# Editing a nanobody against clathrin heavy chain

The target is clathrin heavy chain from Symbiodinium.

Target sequence, possibly a single domain: MYTELATMYAKYKPKMLMDFIKMNIQKLNIPKLINACERHYHWEHAVFLYTHYDEYDQAANTMMAGDLSAAVPWILHF

Starting nanobody, numbered sequentially along the chain: QVQLQESGGGLVQAGGSLRLSCAASGSISRFSAIDWDRQAPGKQRELVATIFYTGRTDYADSVKGRFTISRDNAKNTVYLQMNSLKPEDTAVYYCNALLGNSDGPGIDYWGQGTQVTVSS

Backbone model:
């Protein structure tokens, strides 16, 4: 239920999504939520999820695709 | 406004290979995700493979290691290379593209499907 609700936030209410993710991170299916975020261009959320699970190569690729490198420069150094 | 057309289906022996194509009438570089789905008779539709805007790919467990999704933005075409085919891969294969939207659901485009039949 948590992951499906997060997916609905990604689709319809993205402004509430980051807080929902942070509050419920341990209950989420992370790979499934990353897919939803990339489908809806939520690059910051995808980067957050990748970095939370130490997937720094994927986080960097996501930042390059979303042109977010200036917003989270410390991720590129891990 | 974008139209998708699948091709490359057919009858093939188990262990064989096929390459499906999904040709778009417009640019595919803008889509946030492009999927191949399949539906066998009497079964629900199953997501088979996805290629994302980032170039990342993801696969259903049942096809991982055998199928490869790829794209050619210059030709506005997405491919599904299917190797080591099994009779359970028999289905109509559909191409689906999502024009994503950061503030809403986006727009889905669907092809009409191409039949793949794998004989034993």
């Amino acid at each position: 239920m948590y992951t499906e609700l997060a997916t609905m936030y990604a689709k319809y209410k993205p402004k509430m999504l980051m807080d929902f993710i942070k509050m419920n991170i341990q209950k989420l299916n992370i790979p499934k939520l990353i897919n939803a975020c990339e489908r809806h261009y939520h690059w910051e959320h995808a980067v957050f999820l990748y970095t939370h699970y130490d997937e720094y190569d994927q986080a960097a690729n996501t930042m390059m695709a979303g042109d977010l490198s200036a917003a989270v420069p410390w991720i590129l150094h891990f | 406004q974008v139209q998708l057309q699948e091709s490359g289906g057919g009858l093939v022996q188990a262990g064989g290979s096929l390459r499906l194509s999904c040709a778009a009438s417009g640019s595919i570089s803008r889509f946030s995700a492009i999927d191949w789905d399949r539906q066998a008779p009497g079964k629900q539709r199953e997501l088979v493979a996805t290629i994302f805007y980032t170039g990342r790919t993801d696969y259903a467990d049942s096809v991982k290691g055998r199928f490869t999704i790829s794209r050619d933005n210059a030709k506005n075409t997405v491919y599904l290379q299917m190797n080591s085919l099994k009779p359970e891969d028999t289905a109509v294969y559909y191409c689906n593209a999502l024009l994503g939207n950061s503030d809403g659901p986006g727009i889905d485009y669907w092809g009409q499907g191409t039949q793949v039949t794998v004989s034993s």

Every structure and binding outcome here is a computed prediction, not a measurement.

## T50->G

With T50->G applied, predicted binding to the target is reduced. The edit removes a small, branched side chain from CDR2, the nanobody's second binding loop, and frees the backbone. Neither version has a reliable placement on the target, so contacts cannot explain the difference. The starting design remains the parent, the best design so far and the basis of the next candidate.

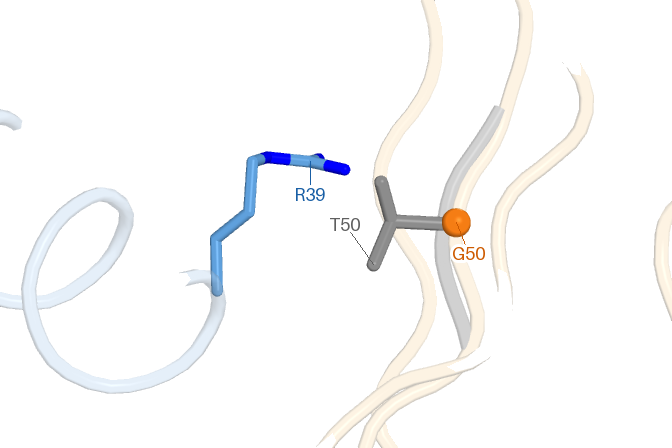
T50->G near target R39, with the old binder laid onto the new pose; the old side chain is gray, the new one orange and target residues blue. Dashes in these pictures mark polar contacts in a single prediction; the text goes by what most predictions agree on, which may be fewer bonds.

## G100->I

The G100->I variant is predicted to bind less strongly. Isoleucine adds hydrophobic bulk and restricts the backbone in CDR3, but the nanobody still finds no settled position. The edit is dropped.

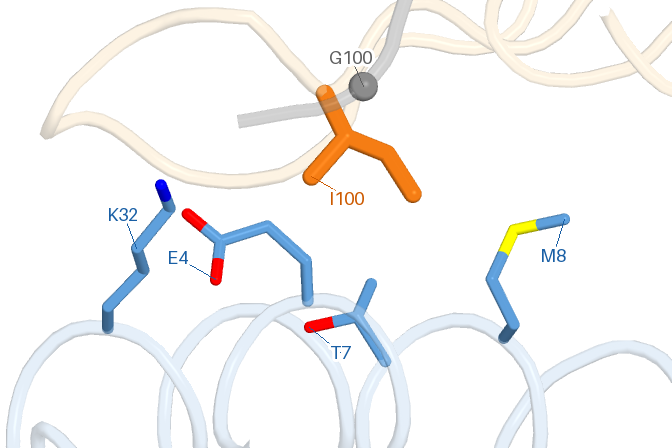
G100->I with target E4, T7, M8 and K32, the old binder laid onto the new pose.

## F31->Y/S32->G/D35->E

Given F31->Y/S32->G/D35->E, the candidate is expected to fall short of the parent in binding. These CDR1 edits add a hydroxyl to a ring, remove a small polar side chain and lengthen an acidic one. With the docking uncertain before and after, none can be singled out, and all are discarded.

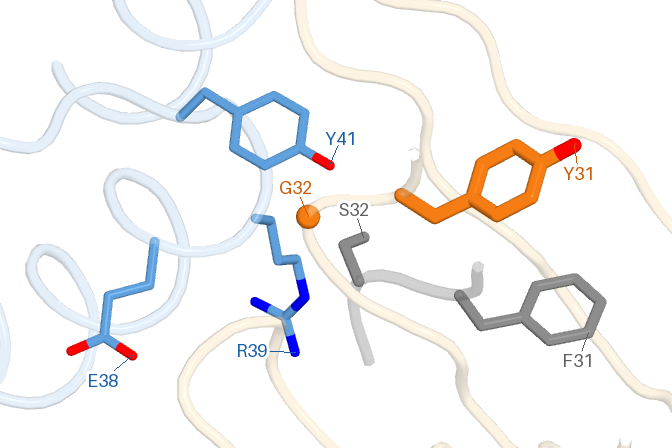
S32->G and F31->Y with target E38, R39 and Y41.

## F31->L/Y53->R/D58->V

With F31->L/Y53->R/D58->V applied, modelled binding is reduced. CDR1 loses an aromatic ring, while CDR2 gains a positive charge and loses a negative one. No dependable interface emerges to explain the result, which applies only to the combination. The parent is unchanged.

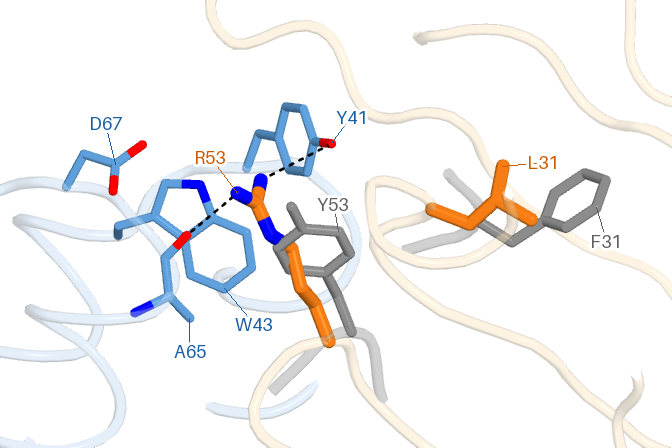
Y53->R and F31->L with target Y41, W43, A65 and D67.

## F31->N/G100->F/N101->S

The F31->N/G100->F/N101->S variant is predicted to bind less strongly. A polar amide replaces a ring in CDR1, and CDR3 gains a ring beside a shortened polar residue. The binding geometry again stays unresolved, and the edits are set aside.

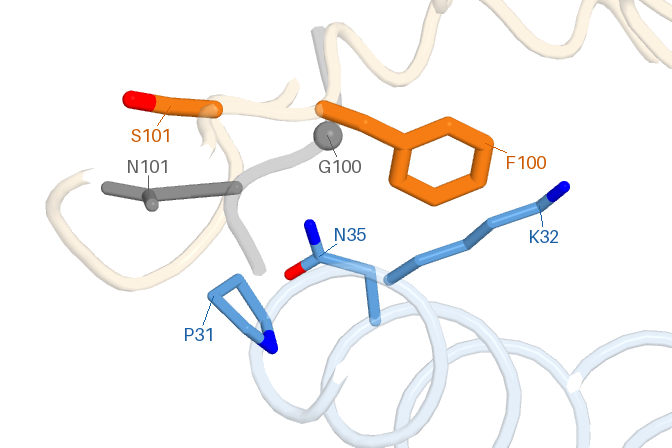
G100->F and N101->S with target P31, K32 and N35, the old binder laid onto the new pose.

## L98->V/S102->P/G104->I

Given L98->V/S102->P/G104->I, binding is expected to fall short of the parent's. Proline and the beta-branched valine and isoleucine all tend to limit the shapes CDR3 can adopt, although without a trustworthy pose the cause is unknown. The starting design stays.

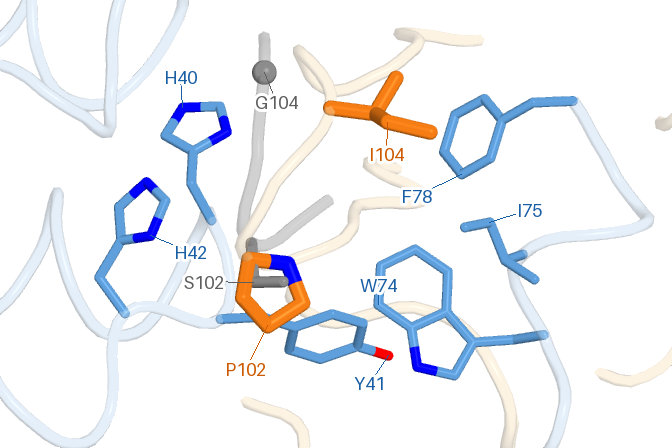
S102->P and G104->I with target H40, Y41, H42 and W74, the old binder laid onto the new pose.

## Y53->W

With Y53->W applied, predicted binding is enhanced. Where the tyrosine version has no clear placement, this candidate docks in a defined way. In CDR2, W53 hydrogen-bonds to the backbone of target E38 and rests against target Y41, W43, A65, G66 and L76.

The larger indole ring plausibly covers this mostly nonpolar patch better than tyrosine does, while still offering a hydrogen-bond donor. This candidate becomes the parent.

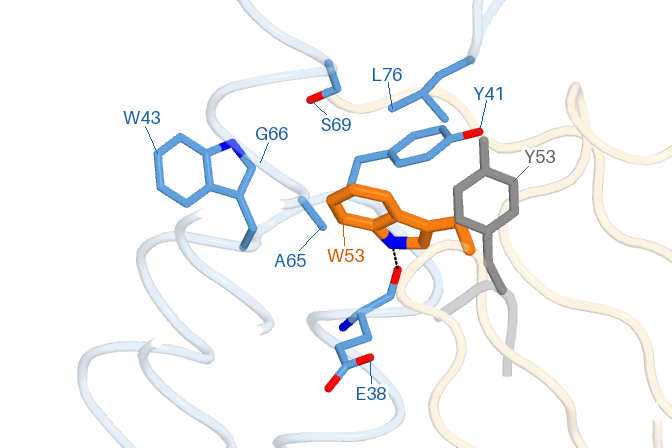
Y53->W with target E38, Y41, W43, A65, G66 and L76.

## D35->Y/S102->G/D103->N

The D35->Y/S102->G/D103->N variant is predicted to bind far less strongly. In the parent, D35 of CDR1 forms a salt bridge with target R39. In CDR3, S102 only brushes target P14, H40, Y41 and H42, and D103 grazes target P14. After the edits, the defined pose is gone.

Tyrosine cannot supply the negative charge that pairs with arginine, making D35->Y the likeliest cause, though it is not tested alone. The parent is retained.

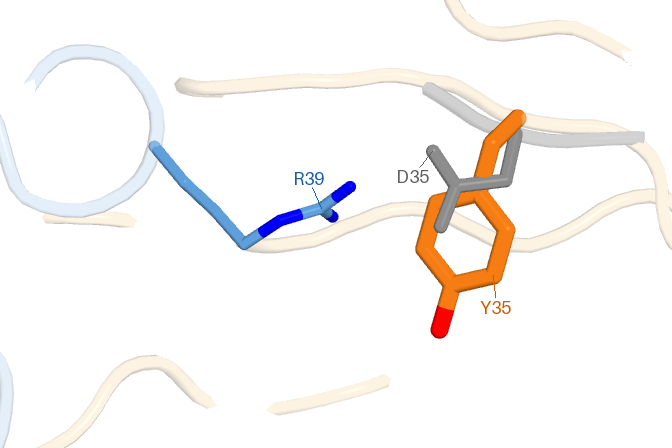
D35->Y with target R39, the variant laid onto the parent's pose.

## W53->R/L99->R/G104->Y

Given W53->R/L99->R/G104->Y, the candidate is expected to surpass the parent in binding by a wide margin. R53 gives up several of tryptophan's contacts but still lies against target W43 and A65, and its hydrogen bond goes to the backbone of target A65 instead of E38. Arginine suits such a site because it combines a long nonpolar stem with a hydrogen-bonding tip.

The CDR3 edits make little direct contact. R99 skims target Y41, whereas L99 has no lasting partner, and Y104 loses glycine's faint contact with target K11 and H40.

Elsewhere, binder S32 gains a backbone hydrogen bond to target Y41 and packing with target W43, and binder L98 meets target H40. Binder A33 and F52 lose their packing with target R39, and binder T54 loses its hydrogen bond to target E38. The gain may therefore reflect a resettling of the whole interface, with no edit individually credited. All three are carried forward.

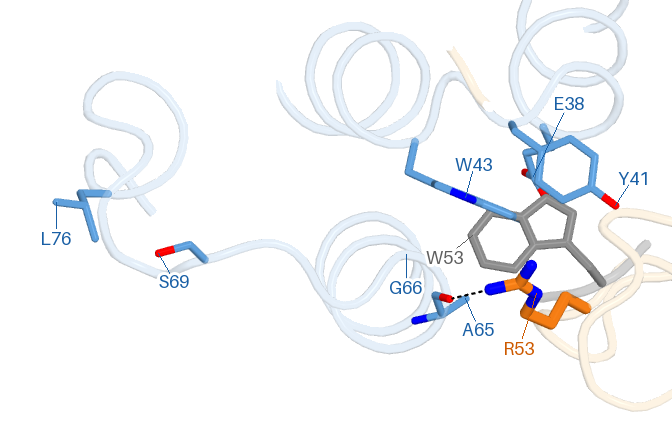
W53->R with target E38, Y41, W43, A65, G66 and L76.

## R53->T

With R53->T applied, computed binding is sharply reduced. Threonine still meets target W43 but loses both the packing and the backbone hydrogen bond with target A65, probably because it is too short. New packing between binder P105 and target K11 does not compensate. This single edit shows that R53 matters, and the parent keeps it.

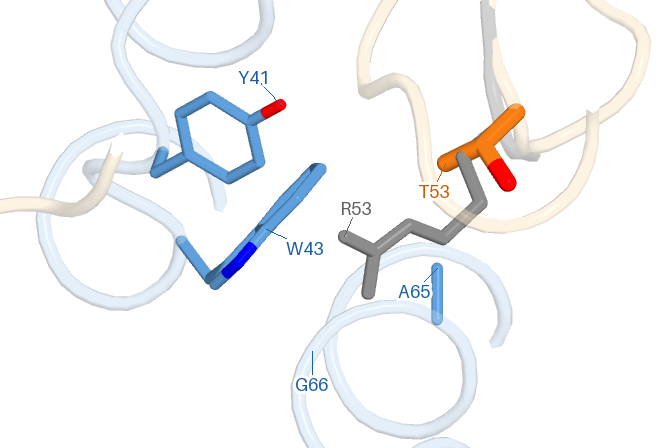
R53->T with target Y41, W43, A65 and G66.

## F31->L/R99->E/G100->K

The F31->L/R99->E/G100->K variant is predicted to bind more strongly. Binder positions 31 and 99 only graze target Y41 before and after, despite the charge reversal at 99. K100, however, turns glycine's glancing contact with that tyrosine into packing, plausibly by laying its methylene chain along the ring.

Target R39 also regains packing from binder A33 and gains a hydrogen bond with binder N96, while binder Y104 settles against target P14. K100 makes the clearest local change, but its share of the benefit is not isolated. The candidate becomes the parent.

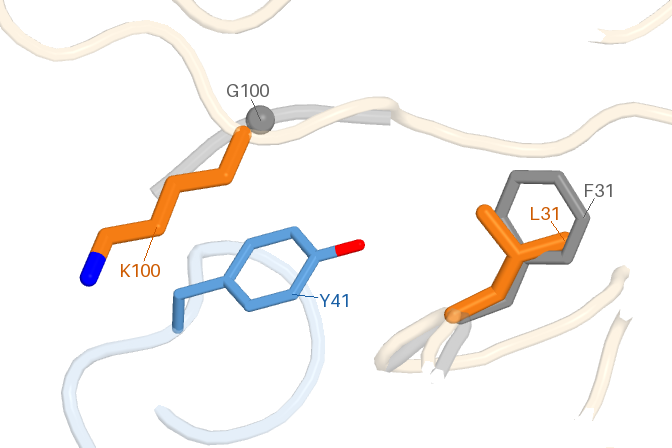
G100->K and F31->L with target Y41.

## R30->S/R53->Y/K100->G

Given R30->S/R53->Y/K100->G, the candidate is expected to fall far short of the parent in binding. It no longer docks reliably. R30 in CDR1 has only a marginal contact with target Y41 to lose, but R53 engages target W43 and A65, and K100 leans on target Y41. Replacing these two long side chains together may explain the loss. The edits are rejected.

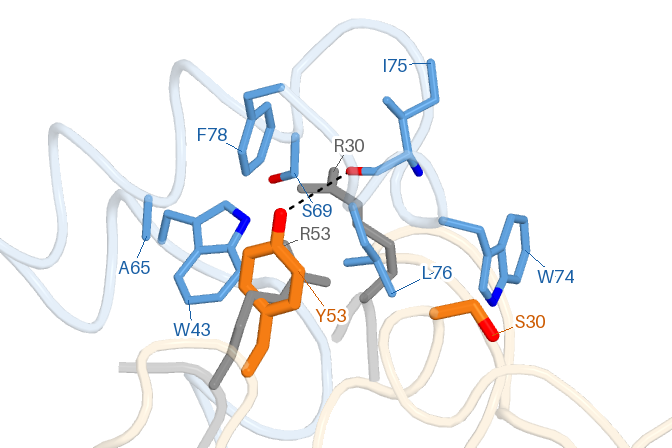
R53->Y and R30->S with target W43, A65, S69, W74 and L76.

## R30->Y/D35->G/P105->G

With R30->Y/D35->G/P105->G applied, predicted binding is greatly reduced, and the placement becomes uncertain. Besides altering R30 at the edge of target Y41, the edits remove the D35 salt bridge to target R39 and the P105 ring that sits against target K11 and Y12. Two new glycines may also loosen CDR1 and CDR3.

Every candidate that replaces D35 has fared worse, which fits an important role for the salt bridge, although other edits always accompany it. The parent stands.

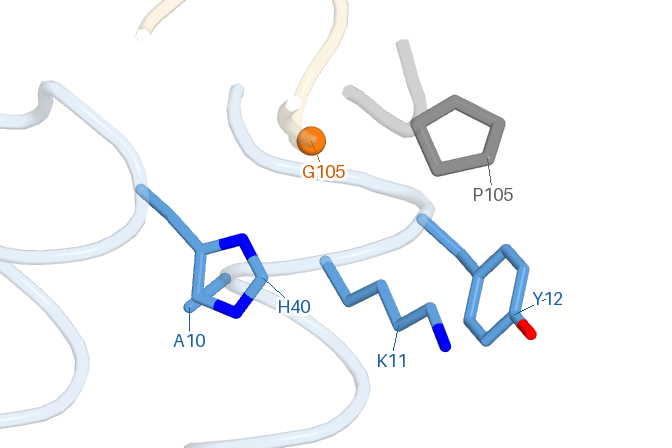
P105->G with target A10, K11, Y12 and H40, the variant laid onto the parent's pose.

## T54->L/D58->Q/E99->S

The T54->L/D58->Q/E99->S variant is predicted to bind much less strongly. In CDR2, L54 presses against target N61 and A65, which threonine only skims, but Q58 keeps just a faint contact where D58 hydrogen-bonds to target N35. Binder position 99 stays at the fringe of target Y41.

Binder A33 and N96 also lose their interactions with target R39, and binder Y104 loses its packing with target P14. The added hydrophobic contact appears insufficient to offset these wider losses, and the edits are not kept.

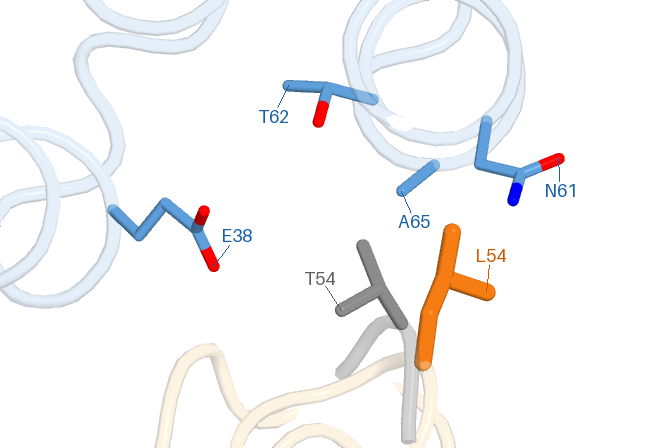
T54->L with target E38, N61, T62 and A65.

## R53->N

Given R53->N, binding is expected to fall far below the parent's. Asparagine stays against target A65 but loses the hydrogen bond to its backbone and the packing with target W43. Binder A33 also parts from target R39, while binder Y104 gains a hydrogen bond to target H42.

Threonine keeps only target W43 and asparagine only target A65, suggesting that short polar side chains cannot span the site. R53 is retained.

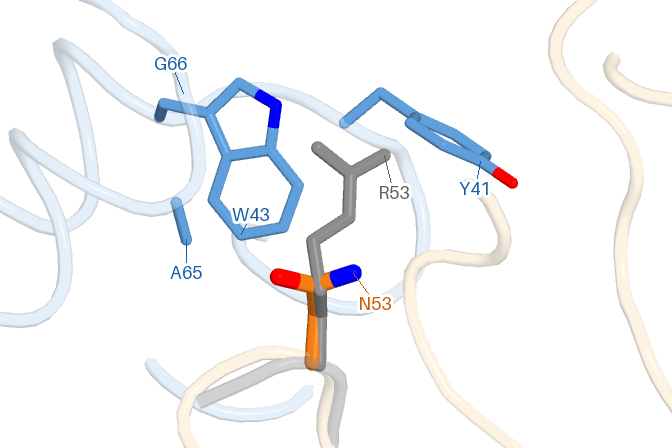
R53->N with target Y41, W43, A65 and G66.

## R53->I/R56->K/Y104->F

With R53->I/R56->K/Y104->F applied, modelled binding is much reduced. The two conservative edits preserve their contacts. K56 in CDR2 still hydrogen-bonds to target N35 and Y50 and pairs with target E38, and F104 still rests on target P14 and H42.

I53 contacts target W43, A65 and L68, but its side chain cannot donate a hydrogen bond to the target A65 backbone. Binder A33 also loses its packing with target R39. Nonpolar contact alone thus seems inadequate at position 53, though the other edits may contribute. The parent is unchanged.

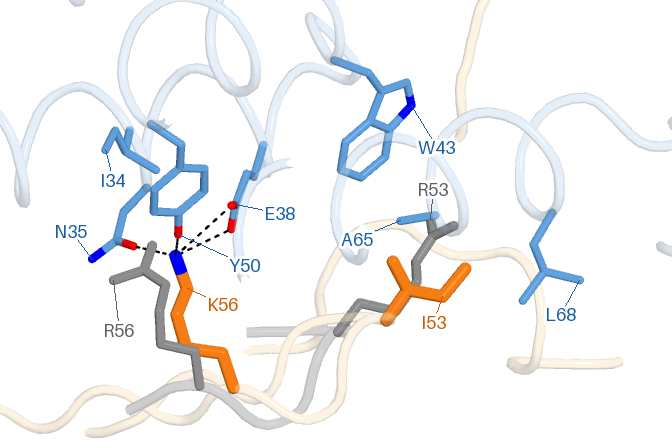
R56->K and R53->I with target N35, E38, W43, Y50, A65 and L68.

## L31->I

The L31->I variant is predicted to bind far less strongly. L31 merely brushes target Y41, yet its isomer leaves the nanobody without a dependable pose. The contacts do not explain this. Branching closer to the backbone might disturb CDR1 and the neighbouring S32, but that is conjecture. L31 stays.

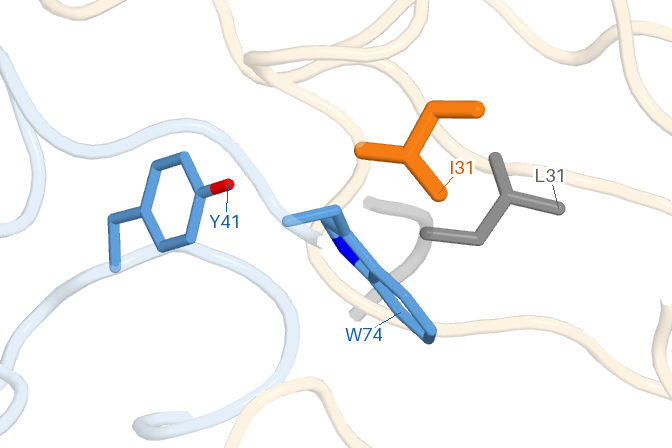
L31->I with target Y41 and W74.

## The resulting design

The best design overall carries F31->L/Y53->R/L99->E/G100->K/G104->Y. It has a confidently modelled interface and is predicted to bind far better than the start.

Final sequence: QVQLQESGGGLVQAGGSLRLSCAASGSISRLSAIDWDRQAPGKQRELVATIFRTGRTDYADSVKGRFTISRDNAKNTVYLQMNSLKPEDTAVYYCNALEKNSDYPGIDYWGQGTQVTVSS

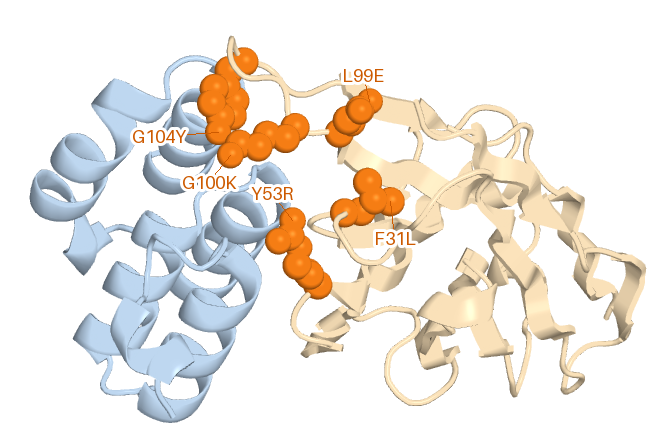
The whole final complex, with the target pale blue, the binder pale orange and side chains that differ from the start as orange spheres.

## What this target wants from a binder

The predictions favor a binder that surrounds target R39 with acidic and small polar groups backed by packing. Binder D35 and D108 form salt bridges to it, N96 hydrogen-bonds to it, S32 bonds to its backbone, and A33 and L98 lie against it. Next door, target Y41 takes hydrogen bonds from the backbones of binder S32 and L98 and packing from the long chain of K100.

At binder position 53, they favor reach combined with a hydrogen-bond donor, as arginine provides across target W43 and A65. The rest of CDR2 supplies aromatic F52 against target N35 and E38, basic R56 for target E38, N35 and Y50, and acidic D58 for target N35. In CDR3, the rings of Y104 and P105 cover target P14, H42, K11 and Y12. Most of these roles rest on modelled contacts rather than isolated edits.

The clearest things to avoid are short polar residues at binder position 53 and isoleucine at 31. Combined edits also argue, less directly, against a purely hydrocarbon side chain at 53, replacing binder D35, or trading the D58 hydrogen bond for extra packing nearby.